# Nanobody design against the GTPase HflX

A leucine on one of the target's strands lay at the centre of this site, flanked by other hydrophobic side chains, glycine-containing loops and charged helix residues. The target was the 50S ribosomal subunit-associated GTPase HflX from Micromonospora, possibly a single domain of it, and the binder was a 126-residue nanobody. All structures and shifts in binding came from computation, not from experiment.

Target sequence: MLAGVDVALVGLFSAKDKEFGRKLDLLAASVEARGGHVVSRHVQRRGVSSGGVDKMATPFSRRTLLSPGKAREVADACRACGVGVAIFANPLTDHQRAVLNDMFGCLVISGEDLR

Starting nanobody: QVQLQESGGGLVQAGGSLTLSCAVSGLIESVNTVGWFRQAPGKEREFVAAIFWGFPFSYYTDSVKGRFTISRDNAKNTVFLQMNSLKPEDTAVYYCAAGNNFNIRKFFKPSSWDYWGQGTQVTVSS

Here is the predicted structure of the unmutated complex.
């Protein structure tokens, strides 16, 4: 239940992932179905090395998933907009969730936590 | 309008355990977070722990990590604080609080919580 909660969507996607917009649209629909309001979307794209697997973005950081600069940018935006929950399109480890909770100052979850 | 009623306080020896309960009633759909504060004589109310109603996550102040566990029973609309390895420094009136704020940095501020119980005394003797 997210009734009345302002939500930020966050995702790290391979630059070759042509479906990231649809993934975010599905996540936004899940938020709205639970009464939440998506107020921002934050996307980081990462190029893949030649000859590698193109579907998965390599994390910039094991702690936050995102690059340190991007993570701070998202954190600042969440504070400025009064975001209550930040929802990652990516799976998060418990360690990443704890670090991001602290950095963002709000509840941080993944799309898997909405089911 | 949300109402909170604490129970389970009492006198316990150092090293002992105690479980506090907070029954939540009224317009519970407006509550997303339930937490515990405590207030020792002559001190300000201090955040202890919080649990999110819709998610399996909890947050603790550093001084109680590993000793206290917050949990909930959604069927009974009740939140529990299991307190183990109690110390005389844990002596306080414990208050249940509820709100709609997911901002973890604001948990320490009593003004960020919309509803409060009456408090239950916990006394830990040496």
């Amino acid at each position: 239940m997210l009734a009345g909660v302002d939500v930020a969507l966050v995702g790290l996607f391979s630059a070759k992932d042509k479906e990231f917009g649809r993934k975010l649209d599905l996540l936004a629909a899940s938020v709205e179905a639970r009464g939440g309001h998506v107020v921002s979307r934050h996307v980081q794209r990462r190029g893949v090395s030649s000859g590698g697997v193109d579907k998965m973005a390599t994390p910039f950081s094991r702690r936050t998933l995102l690059s340190p600069g991007k993570a701070r940018e998202v954190a600042d935006a969440c504070r400025a907009c009064g975001v209550g929950v930040a929802i990652f399109a990516n799976p998060l480890t418990d360690h990443q969730r704890a670090v991001l909770n602290d950095m963002f100052g709000c509840l941080v979850i993944s799309g898997e936590d909405l089911r | 309008q949300v109402q909170l009623q604490e129970s389970g306080g009492g006198l316990v020896q150092a090293g002992g355990s105690l479980t506090l309960s907070c029954a939540v009633s009224g317009l519970i759909e407006s509550v997303n977070t339930v937490g515990w504060f405590r207030q020792a004589p002559g001190k300000e109310r201090e955040f202890v722990a919080a649990i999110f109603w819709g998610f399996p996550f909890s947050y603790y102040t550093d001084s109680v990590k590993g000793r206290f566990t917050i949990s909930r029973d959604n069927a009974k609309n009740t939140v529990f604080l299991q307190m183990n390895s109690l110390k005389p420094e844990d002596t306080a009136v414990y208050y249940c609080a509820a709100g709609n704020n997911f901002n973890i940095r604001k948990f320490f501020k009593p003004s960020s919580w919309d509803y409060w119980g009456q408090g239950t005394q916990v006394t830990v003797s040496s």

Numbering runs sequentially along each chain, not by an antibody scheme. At the start, the binder's Phe52, Phe55 and Phe57 in CDR2 covered a patch including target Leu107 and Ile109. In CDR3, Phe102 and Ile104 made backbone hydrogen bonds with target Leu107 and Gly105. Every swap was in the binder, and each candidate was built from and compared with the reference, the best design up to then.

## Candidate 1

Phe57→Ser in CDR2 with Arg105→Ser in CDR3 reduced predicted binding. Phe57 had rested on target Arg97, Ile109 and Asp113, while Arg105 had hydrogen-bonded to the backbone of target Asp102. No reliable pose emerged. Serine was probably too short to replace these contacts, but neither swap was tested alone.

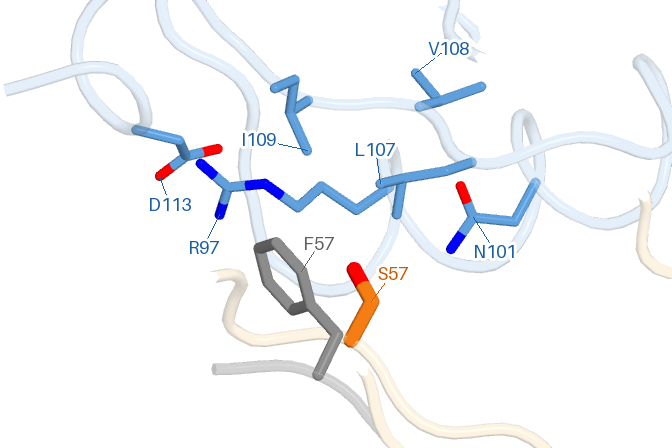
Phe57→Ser near target Arg97, Ile109 and Asp113, with the old side chain gray, the new one orange and target residues blue. Each close-up shows one of several predicted models, with close polar atoms joined by dashes; the text follows the consensus of the predictions, so the two can differ.

## Candidate 2

With Phe102→Ser in CDR3, predicted affinity decreased. The ring had lain against target Val5, Gly84, Val85 and Leu107. The variant could not be placed with confidence, which suggested that this hydrophobic patch needed more cover than serine offered.

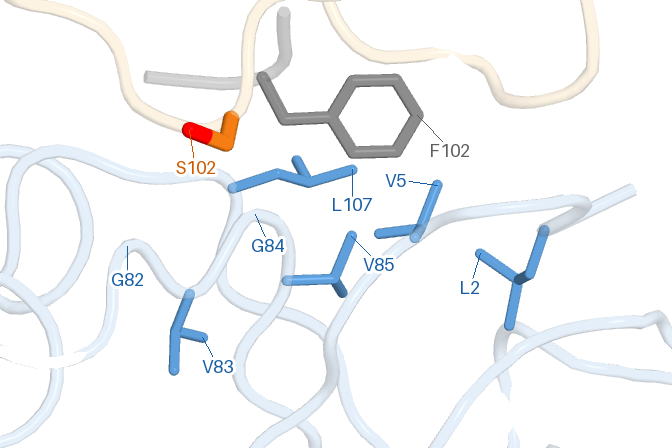
Phe102→Ser, laid onto the earlier design's pose, near target Val5, Val85 and Leu107.

## Candidate 3

Phe57→Tyr, Phe102→Tyr and Ile104→Thr greatly improved predicted binding. Both tyrosines kept the earlier ring contacts and added hydrogen bonds, Tyr57 to target Asp113 and Tyr102 to the backbone of target Met1. Where isoleucine had merely packed against target Asn101, Thr104 hydrogen-bonded to it, and also to the backbone of target Gly105 and Cys106.

Each swap supplied a hydroxyl near a polar partner with little change in shape, a plausible source of the shared gain. This became the reference.

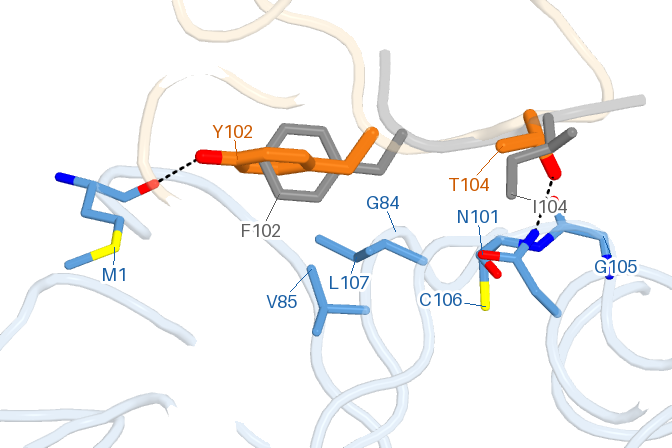
Phe102→Tyr and Ile104→Thr with target Met1, Asn101, Gly105, Cys106 and Leu107.

## Candidate 4

Asn32→Val in CDR1, Tyr57→Trp and Thr104→Asn sharply reduced predicted binding. Asn32 had only grazed target Met1, whereas the other two residues had held hydrogen bonds to target Asp113 and Asn101. Disturbing those seemed the likelier cause, though the pose was too uncertain to tell.

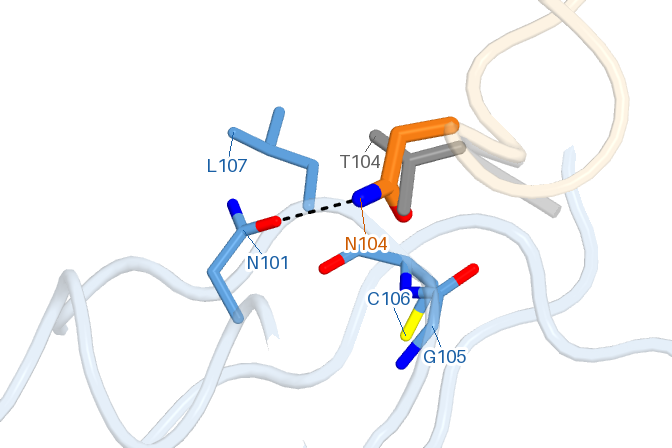
Thr104→Asn beside target Asn101, Gly105 and Cys106.

## Candidate 5

After Gly54→Phe in CDR2, predicted affinity increased. Glycine had scarcely reached target Met1, while the new ring packed against it, presumably burying some of its nonpolar surface. The reference now included Phe54.

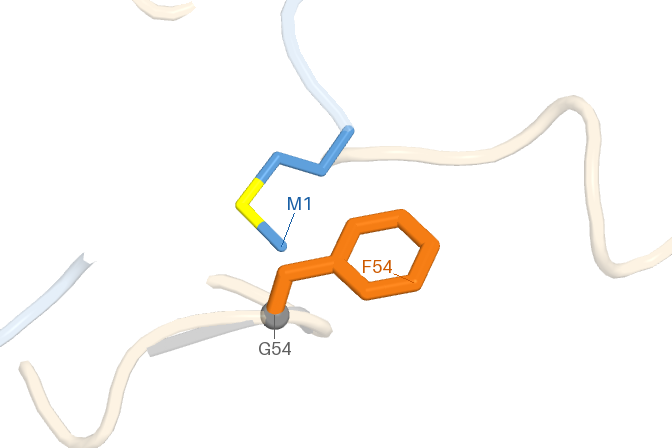
Gly54→Phe beside target Met1.

## Candidate 6

Asn103→Arg and Arg105→Asn, both in CDR3, improved predicted binding. Asn103 had only brushed the target's loops, whereas Arg103 settled against target Gly82 and Val83. Asn105 kept the backbone hydrogen bond to target Gly105 and removed a positive charge from beside target Arg79. Better packing, less repulsion or both may have helped. The pair was carried forward.

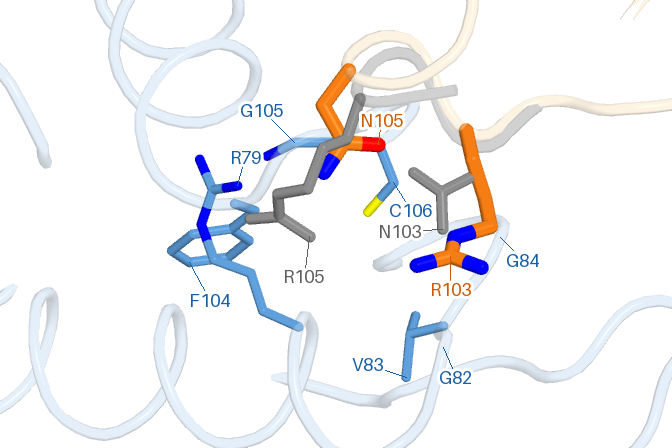
Arg105→Asn and Asn103→Arg near target Arg79, Gly82, Val83 and Gly105.

## Candidate 7

Phe54→Gly, Tyr57→Gln and Thr104→Val caused a large decrease in predicted affinity. The packing on target Met1 faded. Gln57 bonded to the backbone of target Val108 but gave up target Arg97, Ile109 and Asp113. Val104, shaped like threonine but without a hydroxyl, lost the hydrogen bonds to target Asn101 and Cys106. All three losses could have contributed.

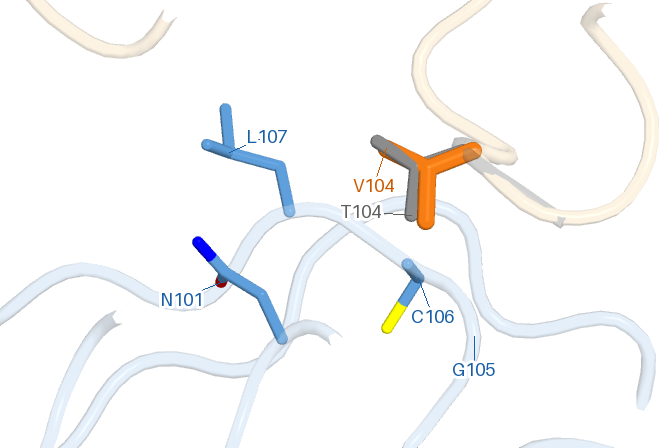
Thr104→Val near target Asn101, Gly105 and Cys106.

## Candidate 8

Trp53→Leu in CDR2 improved predicted binding. Neither residue made steady contact with the target, so direct contacts did not explain the result. Elsewhere, Phe55 gained packing on target Leu2 and framework Lys65 formed a salt bridge with target Asp102, perhaps through a small shift in the loop or pose. Leu53 joined the reference.

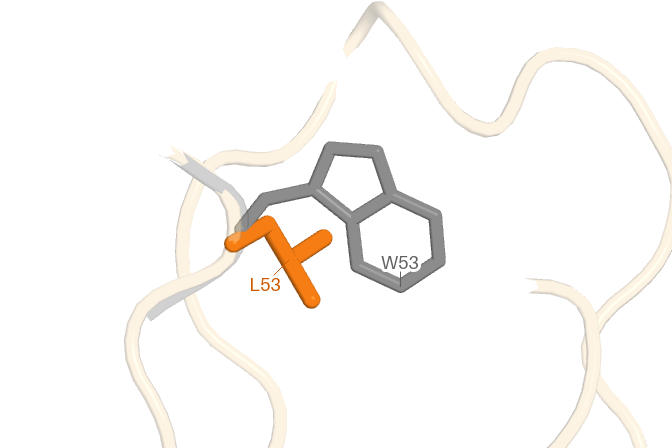
Trp53→Leu, with no target residue close enough to be drawn.

## Candidate 9

With Phe52→Val in CDR2, predicted binding was reduced. The shorter side chain hardly reached target Leu107, on which the ring had rested. Tyr57 also lost its contact with target Ile109 and its hydrogen bond to target Asp113, suggesting that Phe52 helped position its neighbours. New hydrogen bonds from binder Tyr59 and Asn100 did not make up the difference.

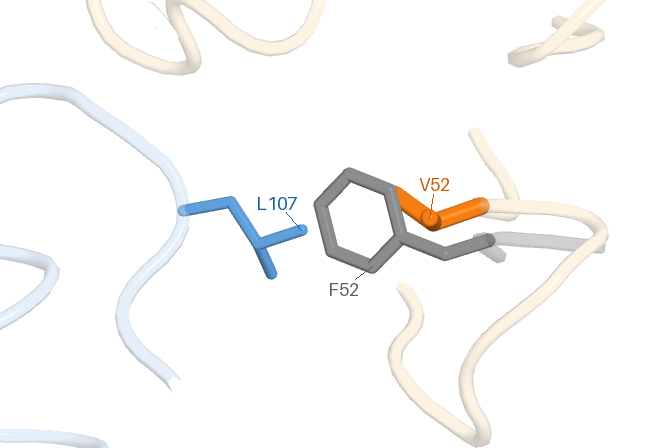
Phe52→Val beside target Leu107.

## Candidate 10

Phe55→Tyr and Tyr57→Leu, both in CDR2, lowered predicted affinity steeply. Phe55 had touched target Met1, Leu2, Leu107, Ile109 and Asp113, a largely nonpolar setting where a hydroxyl might be costly to bury. Leucine could not reproduce Tyr57's hydrogen bond. No dependable pose was available to check either idea.

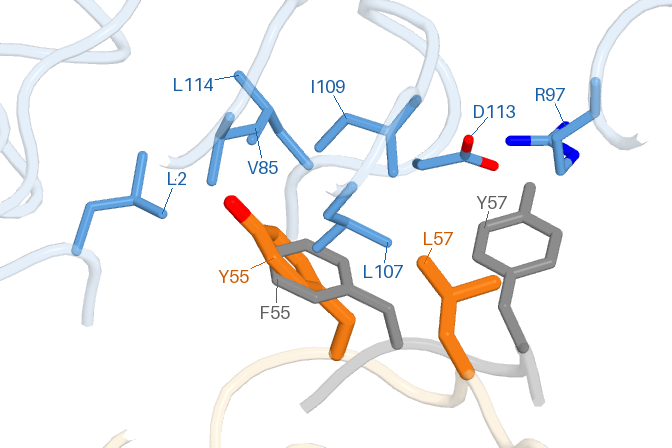
Phe55→Tyr and Tyr57→Leu near target Leu2, Arg97, Leu107, Ile109 and Asp113.

## Candidate 11

Phe54→His left predicted binding essentially unchanged. Histidine still packed on target Met1, so a smaller, more polar ring appeared sufficient, even though Phe55 lost contact with target Leu2. Phe54 stayed.

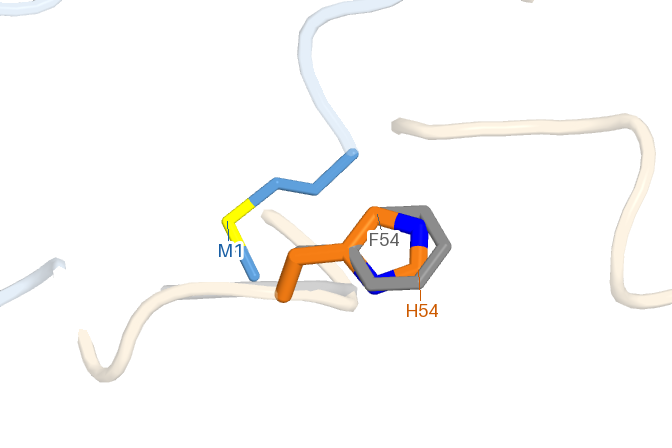
Phe54→His beside target Met1.

## Candidate 12

On Thr104→Ser, predicted affinity decreased. Serine kept the hydrogen bonds to target Gly105 but lost those to target Asn101 and Cys106, along with the packing on Cys106. A hydroxyl alone was thus not enough. Threonine's methyl probably both filled space and oriented the polar group.

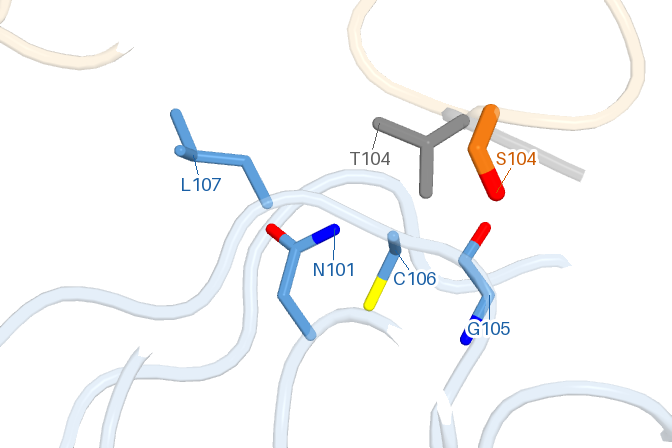
Thr104→Ser near target Asn101, Gly105 and Cys106.

## Candidate 13

Phe52→Leu, Tyr102→Trp and Asn105→Leu strongly reduced predicted binding. The first two swaps replaced rings that had packed on target Leu107, and the third altered a residue lying against target Gly105. Tryptophan may have been too bulky for tyrosine's place, but the pose was unreliable and the effects could not be separated.

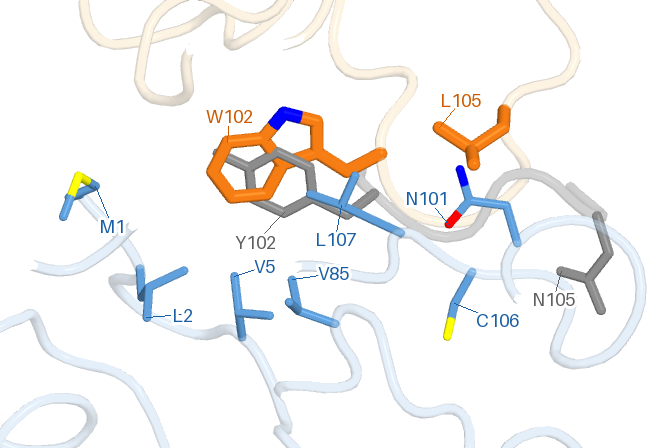
Tyr102→Trp and Asn105→Leu near target Val5, Val85, Asn101 and Leu107.

## Candidate 14

Following Tyr59→Asp in CDR2, predicted affinity fell sharply. Tyrosine had only skimmed target Asn101 and Asp102, and aspartate made no steady contact. A negative charge near target Asp102 may have been repelled. The loop's contacts also shifted: Phe55 lost target Leu2 and Asp113, while Tyr57 traded target Arg97 for Asn101.

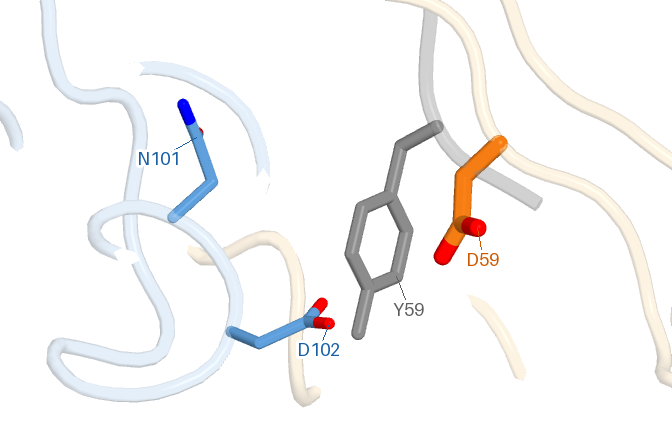
Tyr59→Asp near target Asn101 and Asp102.

## Candidate 15

Arg103→Lys made no appreciable difference to predicted binding. Lysine kept the packing on target Gly82 and Val83, reached Gly84 and hydrogen-bonded to the Gly82 backbone. Either long, basic side chain seemed to suit this loop, and Arg103 was retained.

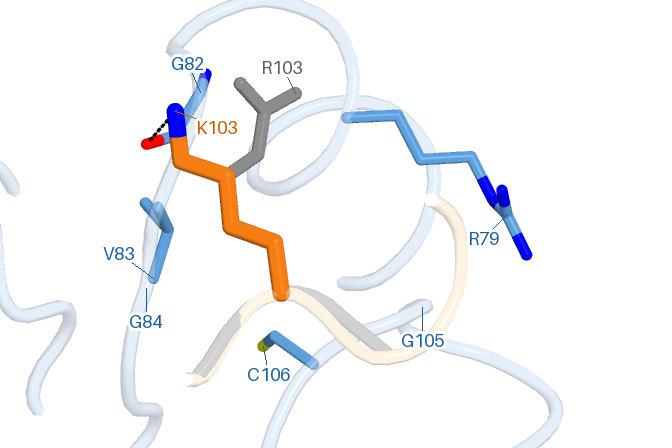
Arg103→Lys against target Gly82, Val83 and Gly84.

## Candidate 16

Tyr57→Leu on its own reduced predicted binding. Leucine lost the hydrogen bond to target Asp113 and only grazed target Arg97, Leu107 and Ile109, where the ring had packed. Hydrophobicity apparently could not replace tyrosine's reach and hydroxyl. The decrease was smaller than in candidate 10, implying that Phe55→Tyr had added to the loss there.

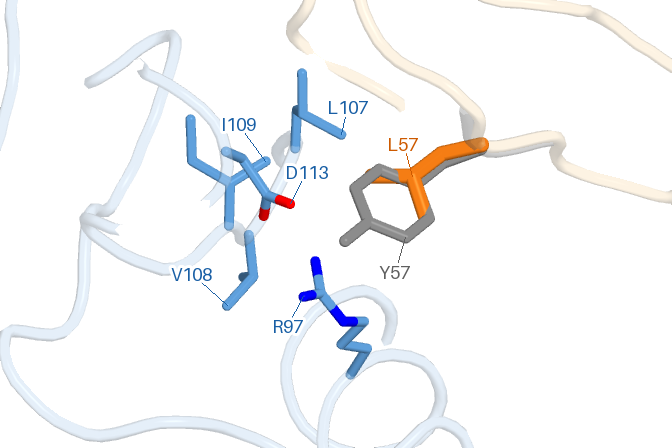
Tyr57→Leu near target Arg97, Leu107, Ile109 and Asp113.

## Candidate 17

With Tyr57→Lys, Tyr59→His and Asn105→Leu, predicted affinity decreased greatly. Lysine might have paired with target Asp113, but it lacked the ring and could have been repelled by target Arg97. The other swaps lay near target Asn101 and Gly105, respectively. No trustworthy pose formed, so the cause stayed unresolved.

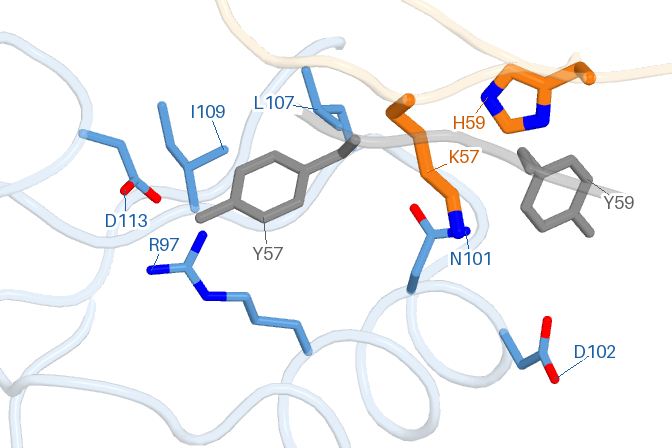
Tyr57→Lys and Tyr59→His near target Arg97, Asn101, Asp102 and Asp113.

## Candidate 18

After Phe54→Tyr, predicted binding was about the same. The ring still packed on target Met1 and the hydroxyl found no target partner, consistent with simple packing being this position's job. The reference kept Phe54.

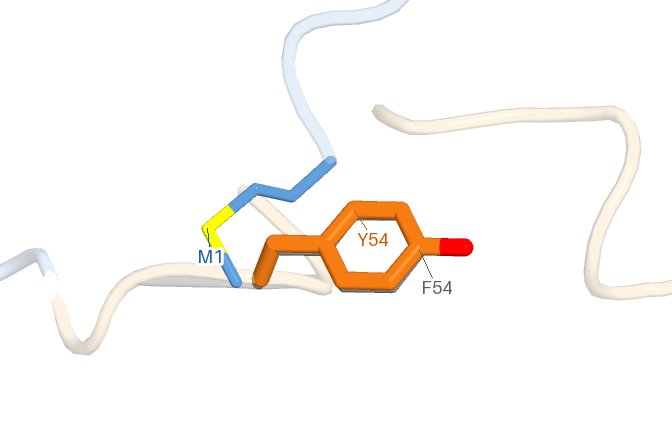
Phe54→Tyr beside target Met1.

## What the target wants from a binder

Candidate 8 was the best design overall, with a confidently modelled interface and predicted binding greatly improved over the start. It carried Trp53→Leu, Gly54→Phe, Phe57→Tyr, Phe102→Tyr, Asn103→Arg, Ile104→Thr and Arg105→Asn.

Final nanobody: QVQLQESGGGLVQAGGSLTLSCAVSGLIESVNTVGWFRQAPGKEREFVAAIFLFFPYSYYTDSVKGRFTISRDNAKNTVFLQMNSLKPEDTAVYYCAAGNNYRTNKFFKPSSWDYWGQGTQVTVSS

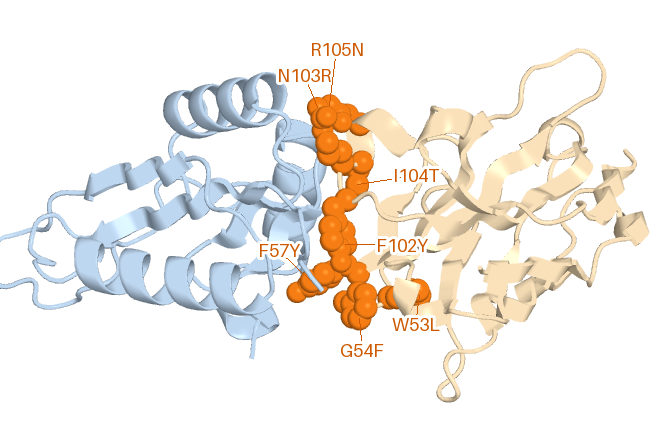
The whole final complex, with the target pale blue, the binder pale orange and side chains that differ from the start as orange spheres.

The predictions favored aromatic cover around target Leu107, supplied by binder Phe52, Phe55, Tyr57 and Tyr102, with the tyrosine hydroxyls reaching target Asp113 and the Met1 backbone. CDR3 added backbone hydrogen bonds to target Leu107 and Gly105, and Thr104 offered both a methyl and a hydroxyl beside target Asn101 and Cys106.

Toward the edges, the predictions favored a ring at binder position 54 (Phe, His or Tyr) and, for unclear reasons, Leu over Trp at 53. Arg or Lys served at 103 alongside a neutral Asn105 near target Arg79.

They disfavored shrinking binder residues 52, 57, 102 or 104, placing an acid at 59 and, less certainly, adding a hydroxyl at 55. Tryptophan at 57 or 102 appeared only alongside other swaps, both times with much weaker predicted binding.